The starting design here is an antibody Fv, a heavy and a light variable domain, set against the Tn5 transposase dimerisation domain-containing protein from Flavobacteriaceae. Nobody measured binding: the structures and the rankings below both come out of a prediction model. Residues are counted straight along each chain, not in an antibody numbering scheme. Binder residues always carry "heavy" or "light"; a residue without either belongs to the target.

Target: MEVVIKLFLMRFAYAEPELEISSKSCFTEEEEEFLEHQIEQLEGKTEKQKNPYKQKDLKRYVWVIARLGGWKGYESKRHPGITTLWIGLKYFKAAMEGWTISRNVSTR
Starting design, heavy then light: VH: EVQLVQSGAEVKKPGSSVKVSCKASGYNSSLQSVHWVRQAPGQSLEWIGYIIASRGATDYNQKFKNRATLTVDNPTNTAYMELSSLRSEDTAFYYCVNDPDGFQYWGQGTLVTVSS VL: DIQLTQSPSTLSASVGDRVTITCRASESTSYDDLNLLTWFQQKPGKAPKLLMYAEGFLQSGVPSRFSGSGSGTEFTLTISSLQPDDFATYYCQQLGPNDISFGQGTKVEVK

Modelled complex:
């Protein structure tokens, strides 16, 4: 799936909250594993500061991508936009490459 | 909805610095990523860089990397662009853009004139 | 760095004309598949206004007479029937992984 299509699907997931879109539409299992670690690092202590979405829901991982791009999460009254998601994906791809290399070294 | 108000026009000498402010106001106006773009009179748009307000992370057009500094003061919801070692070629309108979605919200522009 | 070249630089047209503006990139983005080419309209004394992004997805409120197409290194903006409000300068923009760049602009003026 082209990155442009993923960006619009991620934005659409927040615009249509009644639809639950599978996280597999945008992310592999390995990517989801990394994103789960990022959720732990990005969550605060209050319920408002926690990721409100369940596993396998695309919105759960879009929350991470948007936060990496500067979206404020619970403080924002706007859904993440395309430019925010684009910045977030840029950081995510770089971090994912480093994560993959680190895991391969560790498992040796 | 979101309003970005920039500081007023400035006249500067070559070799000096300028600092342009960009304050976001209005309902739901928190800064997220702030881009800076300039436009010399009668010419095209030129991207300077962005700053992610929550983390202070920046990325610059290589042309400006050694002269431009982007900052954000989160308590006042204000972004700043400082450009040093000014030349006559830096005469332009400078715009801030607080954009979740394709460069949608622009400030009114700040004319910076560099003249001896 | 990706350079965007628009053609023509100036276009004289009449109300009702079909207008086509071309934007050529010096290379495809190195960030694989990421082709966020955006079009802006700018009128004198105003900040640019977003028209469409990602190969022709129109911004809310933009008339359907505006359309975009293209891939790789060549992109077009088409106005199917020019209206008085469409006399302006148009810019393409690329959001690439390493930079953000703009075309030099195309001025659409009254014939």
């Amino acid at each position: 799936m082209e990155v442009v299509i993923k960006l619009f699907l991620m934005r659409f997931a927040y615009a249509e909250p009644e639809l639950e879109i599978s996280s597999k539409s945008c992310f592999t299992e390995e990517e989801e594993e990394f994103l789960e670690h990022q959720i732990e690092q990005l969550e605060g202590k209050t319920e408002k500061q926690k990721n409100p979405y369940k596993q396998k829901d695309l919105k759960r991982y879009v929350w991470v991508i948007a936060r990496l791009g500067g979206w404020k999460g619970y403080e924002s009254k706007r859904h993440p936009g395309i430019t925010t998601l684009w910045i977030g994906l840029k950081y995510f791809k770089a971090a994912m490459e480093g994560w993959t290399i680190s895991r391969n070294v560790s498992t040796r | 909805e979101v309003q970005l108000v920039q500081s007023g026009a400035e006249v500067k000498k070559p070799g000096s610095s300028v600092k342009v402010s960009c304050k976001a106001s209005g309902y739901n106006s928190s800064l997220q990523s702030v881009h800076w773009v300039r436009q010399a009179p009668g010419q095209s748009l030129e991207w300077i860089g962005y700053i992610i307000a929550s983390r202070g992370a920046t990325d610059y057009n290589q042309k400006f990397k050694n002269r431009a500094t982007l900052t954000v003061d989160n308590p006042t919801n204000t972004a700043y662009m400082e450009l040093s070692s000014l030349r006559s070629e830096d005469t332009a309108f400078y715009y801030c853009v607080n954009d979740p979605d394709g460069f949608q919200y622009w400030g009114q522009g700040t004319l910076v004139t560099v003249s001896s | 760095d990706i350079q965007l070249t628009q053609s023509p630089s100036t276009l004289s047209a009449s109300v009702g004309d079909r207008v086509t503006i071309t934007c050529r990139a010096s290379e495809s983005t190195s960030y694989d598949d990421l082709n966020l080419l955006t079009w802006f309209q700018q009128k004198p004394g105003k900040a640019p206004k977003l028209l469409m992004y990602a190969e022709g997805f129109l911004q809310s409120g933009v008339p359907s007479r505006f359309s975009g197409s293209g891939s790789g290194t060549e992109f077009t903006l088409t106005i199917s029937s020019l209206q008085p409000d469409d006399f302006a300068t148009y810019y393409c923009q690329q959001l690439g992984p390493n930079d953000i760049s703009f075309g030099q602009g195309t001025k659409v003026e009254v014939k």

In the starting model, the heavy chain covered the loops around G69–K72 and K77–G81 and reached the helix that begins near I82. Heavy D59 formed a salt bridge with K90, heavy Y50 packed on I87 and hydrogen-bonded to K90, and heavy D99 hydrogen-bonded to T83. The light chain took the greasier side: light L36 sat on V4, L7 and W86, while light Y53 and light F57 both lay against F8. So the surface offered positive charge and exposed loop backbone on one side, and hydrophobic side chains on the other.

Following heavy P100L + heavy Y105K, the binder was predicted to bind the target more tightly, and it became the baseline. Both changes were in CDR-H3. Heavy P100 had packed on R78 and shared backbone hydrogen bonds with G81 through T84; heavy L100 kept only the R78 packing. Heavy Y105 had just grazed R78, and heavy K105 touched nothing steadily. Elsewhere, heavy S33 picked up a hydrogen bond to T84, while heavy D101 lost a salt bridge with R11. That mix of gains and losses doesn't really explain the improvement, and the two changes weren't separated.

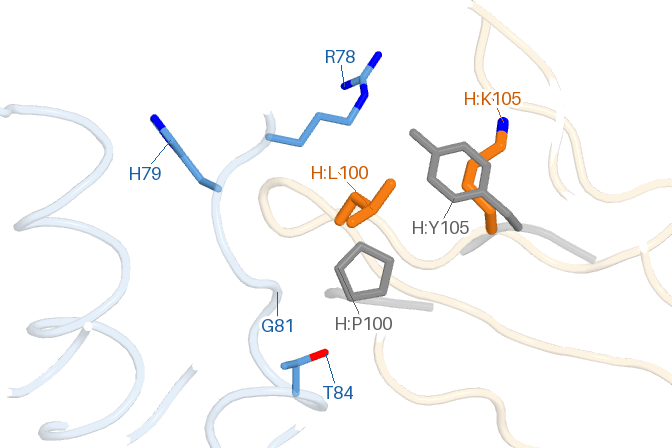
Heavy P100L + heavy Y105K near R78, H79, G81 and T84, with old side chains in gray, new ones in orange and target residues in blue. Only one of the repeated predictions is pictured each time, with dashes for its possible hydrogen bonds; the text goes by what most predictions agree on, which may be fewer bonds.

With heavy D59I + heavy D99M, the candidate likely ranked far below the baseline as a binder, so the baseline stood. Heavy D59, in CDR-H2, had its salt bridge with K90. Heavy D99, in CDR-H3, packed on G81 and T83 and hydrogen-bonded to T84 and to the backbone of I82 and T83. The model couldn't place either replacement with confidence, so their contacts can't be read. My inference is that two uncharged, greasy side chains couldn't replace those polar interactions, though the pair doesn't say which loss hurt more.

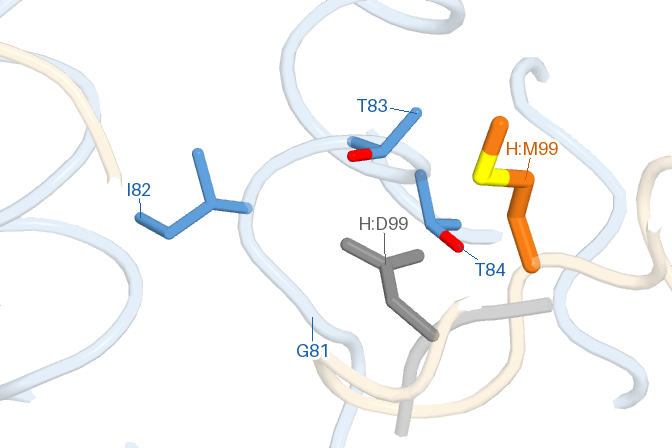
Heavy D99M beside G81, I82, T83 and T84.

The candidate bearing heavy Y27I + light F57W was predicted to engage the target less tightly than the baseline did, and it was dropped. Heavy Y27, in CDR-H1, had only brushed R78, and heavy I27 lost even that. In CDR-L2, light F57 and its tryptophan replacement both packed on V4 and F8. The contacts barely changed, so they don't account for the drop.

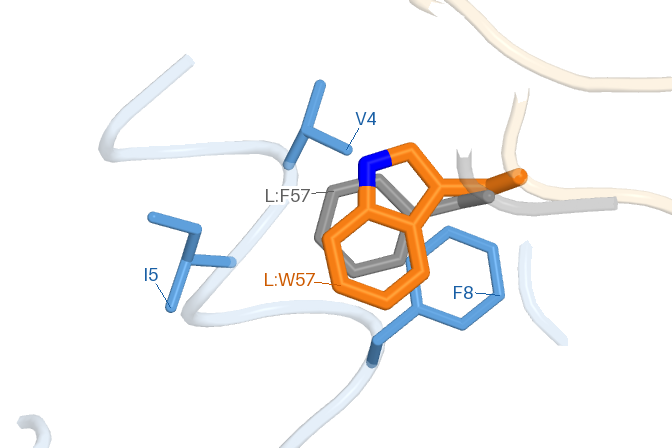
Light F57W beside V4, I5 and F8.

Here's my read on heavy S33V: probably a loss in predicted affinity, so the baseline didn't move. Heavy S33, in CDR-H1, had hydrogen-bonded to T84. Heavy V33 packed on I87 instead, while heavy I52 lost its own packing there and heavy Q104 lost a hydrogen bond to T83. Heavy Q32 did gain a bond to the backbone of K72. The likely problem is that valine's side chain can't hydrogen-bond to T84.

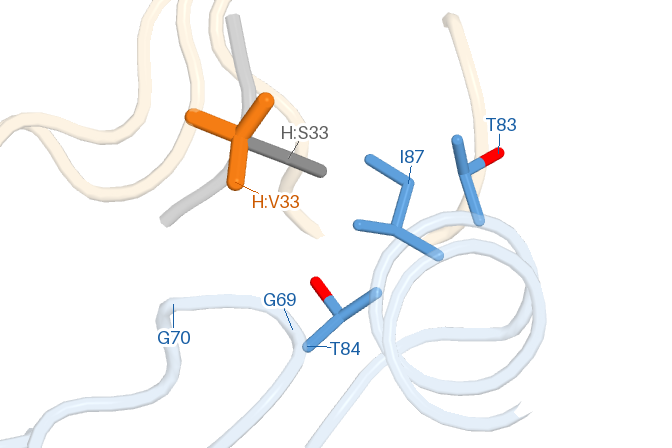
Heavy S33V beside G69, G70, T83, T84 and I87.

Following heavy S30Q + light Y53T, the binder was expected to bind the target less tightly, and the baseline was kept. Heavy S30, in CDR-H1, went from grazing S76 to packing on K72 as glutamine. Light Y53, a framework residue, had packed on F8 and I82; light T53 touched V4 instead. Light I100 also came off W86. Threonine is smaller and not aromatic, which may have cost hydrophobic contact, but the two changes came together.

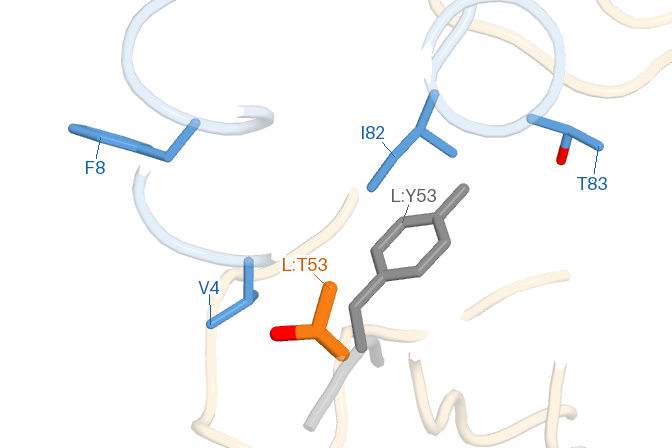
Light Y53T beside V4, F8, I82 and T83.

With heavy D99E, the candidate likely ranked above the baseline as a binder, and it became the new baseline. Heavy D99 already packed on G81 and T83 and bonded to T84 and to the backbone of I82 and T83. Heavy E99 kept all of that and added hydrogen bonds to the T83 side chain and the T84 backbone. Glutamate has the same charge on a slightly longer side chain, so extra reach is a fair guess. Heavy Q32 also gained contacts with K72.

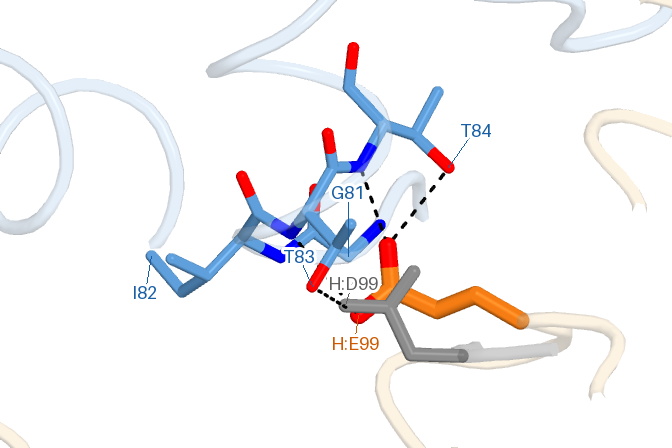
Heavy D99E beside G81, I82, T83 and T84.

The candidate bearing heavy S29I was predicted to engage the target less tightly than the baseline did, so it wasn't carried forward. Neither heavy S29, in CDR-H1, nor its isoleucine replacement held a steady target contact. The shift was at heavy Q32, which left G70 and K72 and hydrogen-bonded to T84 and to the backbone of H79 and G81. Those new bonds look favorable, so the contacts don't explain the loss.

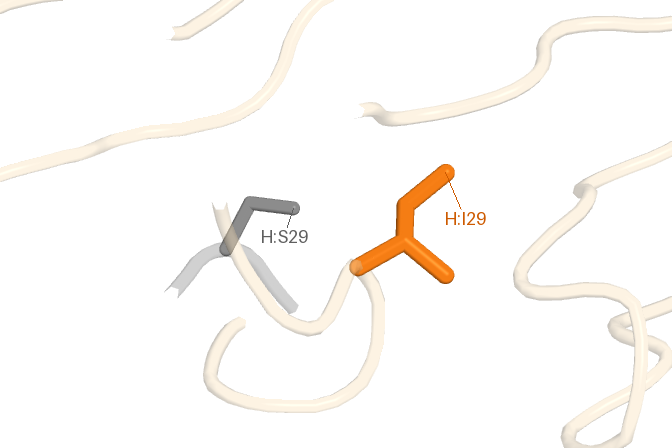
Heavy S29I, with the old binder laid onto the new pose and no target residue close enough to be drawn.

Here's my read on light F57I + light Q59E: probably a loss in computed affinity, leaving the baseline in place. Light F57 had packed on V4 and F8, and light I57 kept only F8. Light Q59, also in CDR-L2, had hydrogen-bonded to R11, and light E59 turned that into a salt bridge. Over on the heavy chain, E99 lost its packing on G81 and its hydrogen bonds to T83. Isoleucine's lack of an aromatic ring may have mattered, but the pair can't settle it.

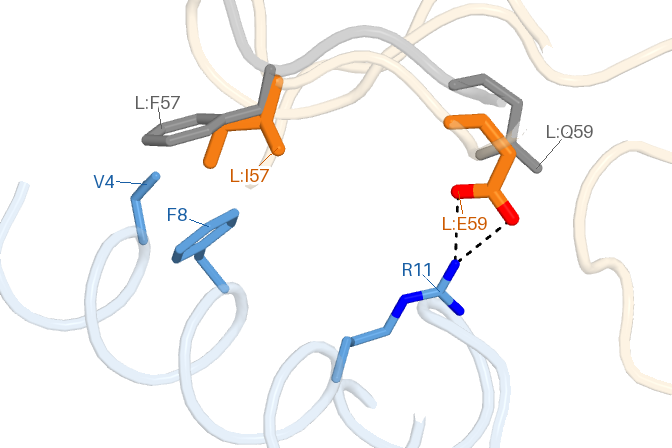
Light F57I + light Q59E beside V4, F8 and R11.

Following light Y53S + light F57R, the binder was predicted to bind the target less tightly, and the baseline remained. Light Y53 had packed on I82 and light F57 on V4 and F8; neither replacement kept a steady contact. The whole pose shifted, with heavy Q32 leaving G70 and W71 and heavy Y50 gaining a hydrogen bond to Y91. Small, polar serine and charged arginine are plausibly poor matches for a hydrophobic patch.

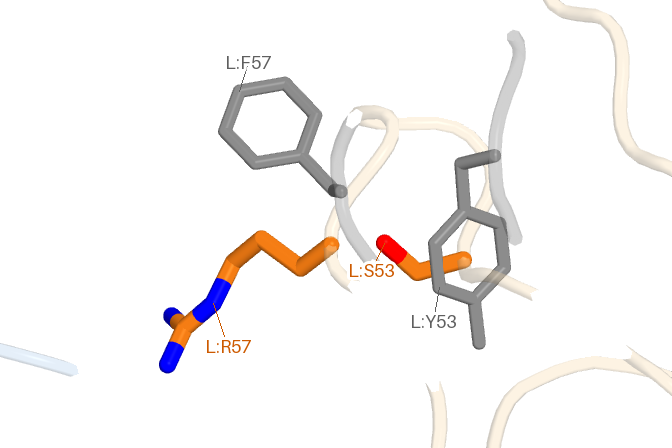
Light Y53S + light F57R, with the old binder laid onto the new pose and no target residue close enough to be drawn.

With light L34I + light I100V, the candidate likely ranked far below the baseline as a binder, so it went no further. Light L34, in CDR-L1, had packed on V3, L89, K90 and K93, with its backbone hydrogen-bonded to W86. Light I34 kept the packing and added W86, but lost the backbone bond. Light V100, in CDR-L3, still packed on W86. Heavy Y50 lost its bond to K90. These changes seem modest next to so large a predicted drop.

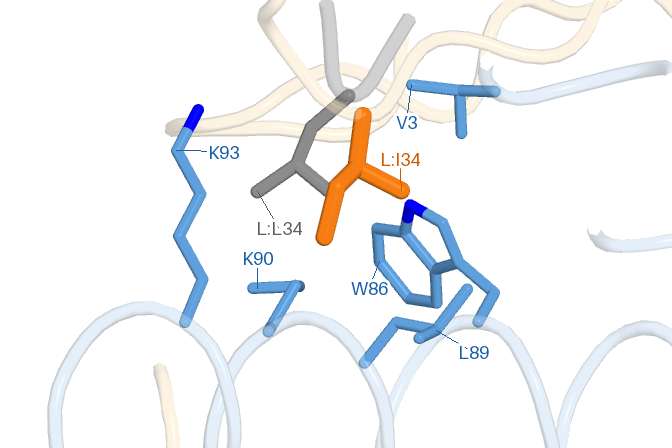
Light L34I beside V3, W86, L89, K90 and K93.

The candidate bearing heavy I52L + light L34V was predicted to engage the target far less tightly than the baseline did, and it was set aside. In CDR-H2, heavy L52 kept the old packing on G69 and I87 and added G70. Light V34, though, merely grazed V3, losing L89, K90, K93 and the backbone bond to W86. Valine's shorter side chain probably gave up useful contact, though the heavy-chain change can't be cleared.

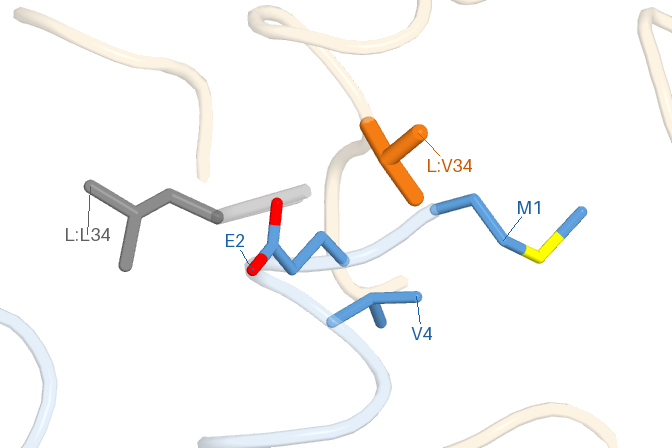
Light L34V near M1, E2 and V4, with the old binder laid onto the new pose.

Here's my read on heavy Q32E + heavy Y50W: probably a gain in modelled affinity, making this the new baseline. Heavy E32 kept the glutamine's packing on G70, W71 and K72 and its bond to the K72 backbone. Heavy Y50 had packed on I87 and bonded to K90; heavy W50 packed on W86, I87, K90 and Y91 and bonded to Y91. Tryptophan's larger aromatic surface is a reasonable explanation, but the glutamate's share is unknown.

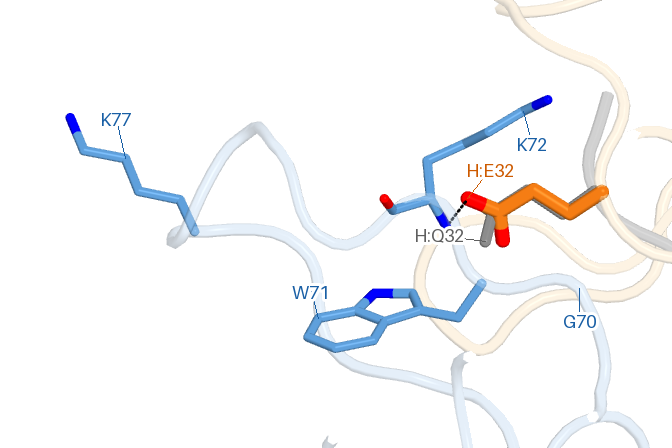
Heavy Q32E beside G70, W71, K72 and K77.

Following light N35L, the binder was predicted to bind the target about as tightly as the baseline, which stayed as it was. Light N35, in CDR-L1, had grazed V3, and light L35 grazed V3 and V4. The backbone of light P97 lost a hydrogen bond to K90. With so little contact at this position, a near-neutral result makes sense.

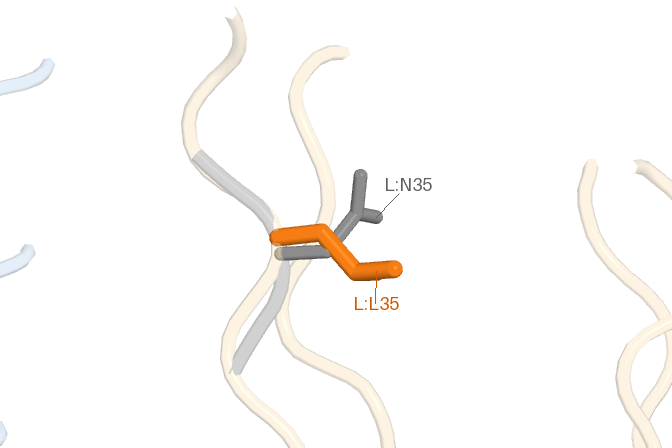
Light N35L, with no target residue close enough to be drawn.

With heavy L31G + heavy Q104K, the candidate likely ranked far below the baseline as a binder, so it was left behind. Heavy L31, in CDR-H1, had a backbone hydrogen bond to K72 that heavy G31 lost. Heavy K104, in CDR-H3, kept the glutamine's bond to T83. Heavy W50 also came off Y91, and heavy G102 lost its backbone pairing with H79. Glycine's flexibility may have loosened the loop, but that's only an inference from a paired change.

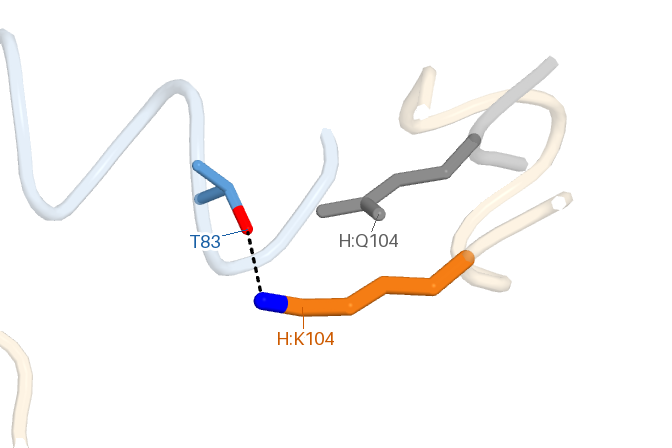
Heavy Q104K beside T83.

The candidate bearing heavy D101Y was predicted to engage the target less tightly than the baseline did, and the baseline held. Heavy D101, in CDR-H3, had packed on R78 and hydrogen-bonded to the backbone of H79. Heavy Y101 had neither contact, only a backbone bond to T83. Heavy E32 also let go of K72. Losing a negative charge beside R78 is the likeliest reason.

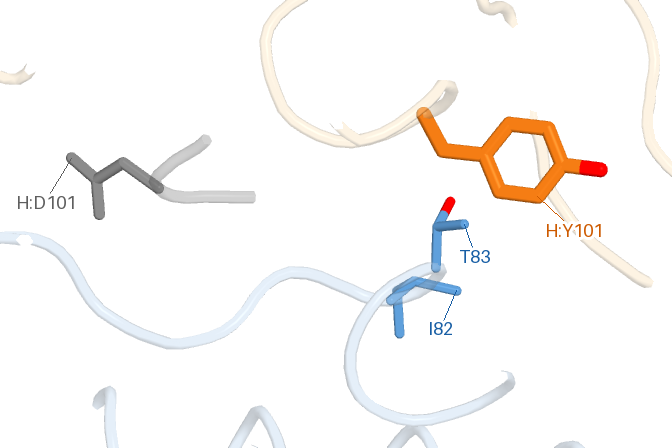
Heavy D101Y near I82 and T83, with the old binder laid onto the new pose.

Here's my read on heavy S29T + heavy D101S: probably a large loss in predicted affinity, so the baseline was unchanged. Heavy S29 had brushed R78, and heavy T29 didn't. Heavy S101 still packed on R78 but lost the bond to the H79 backbone, and heavy E32 lost its bond to the K72 backbone. Serine is shorter and uncharged, which may suit this spot less well, though heavy S29T could have contributed.

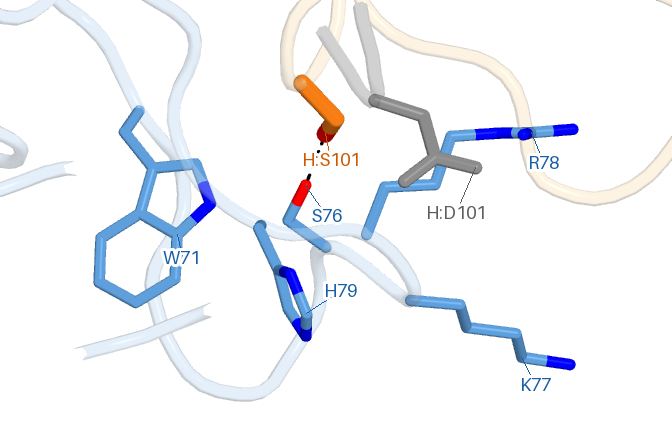
Heavy D101S near W71, S76, K77, R78 and H79.

That leaves the candidate with heavy Q32E + heavy Y50W as the overall best, also carrying heavy P100L, heavy Y105K and heavy D99E. It was predicted to bind far more tightly than the starting design.

Final design, heavy then light: VH: EVQLVQSGAEVKKPGSSVKVSCKASGYNSSLESVHWVRQAPGQSLEWIGWIIASRGATDYNQKFKNRATLTVDNPTNTAYMELSSLRSEDTAFYYCVNELDGFQKWGQGTLVTVSS VL: DIQLTQSPSTLSASVGDRVTITCRASESTSYDDLNLLTWFQQKPGKAPKLLMYAEGFLQSGVPSRFSGSGSGTEFTLTISSLQPDDFATYYCQQLGPNDISFGQGTKVEVK

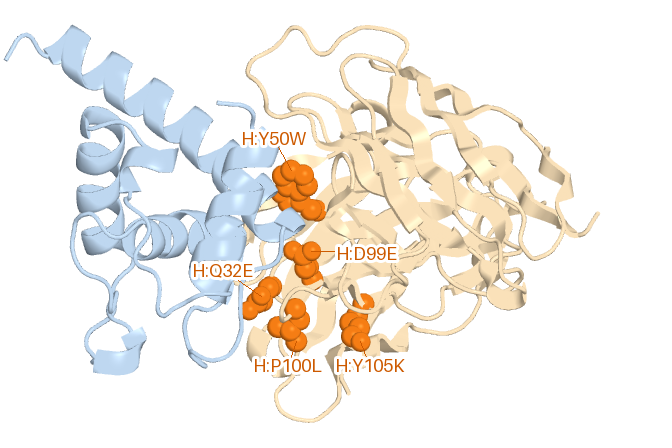
The whole final complex, with the target in pale blue, the binder in pale orange and the side chains that differ from the start as orange spheres.

So what does this target want? The predictions favor acids on the heavy chain where the target offers lysine, arginine and open backbone. Heavy 99 is the clearest case: glutamate beat aspartate on its own, while methionine fell far in a pair. Keep aspartate at heavy 101, since tyrosine lost alone and serine lost in a pair. Heavy D59, facing K90, also looks worth keeping, though it was only tested alongside heavy D99M. At heavy 33, a small side chain that can hydrogen-bond to T84 did better than valine.

A broad aromatic at heavy 50 is favored over W86, I87, K90 and Y91, with the caveat that tryptophan arrived together with heavy E32. On the light chain, the hydrophobic patch seems to want leucine at 34, tyrosine at 53 and phenylalanine at 57. Every substitute tried at those three positions ranked lower, but always alongside another change, so treat that as a strong hint, not proof.

As for what to avoid, don't put small polar or charged side chains against V4, F8 and I82, and don't assume a similar hydrophobic residue will do at light 34. Be wary of heavy 29 too: it hardly touches the target, yet isoleucine there lost by itself. Light 35 looks more forgiving, at least toward leucine.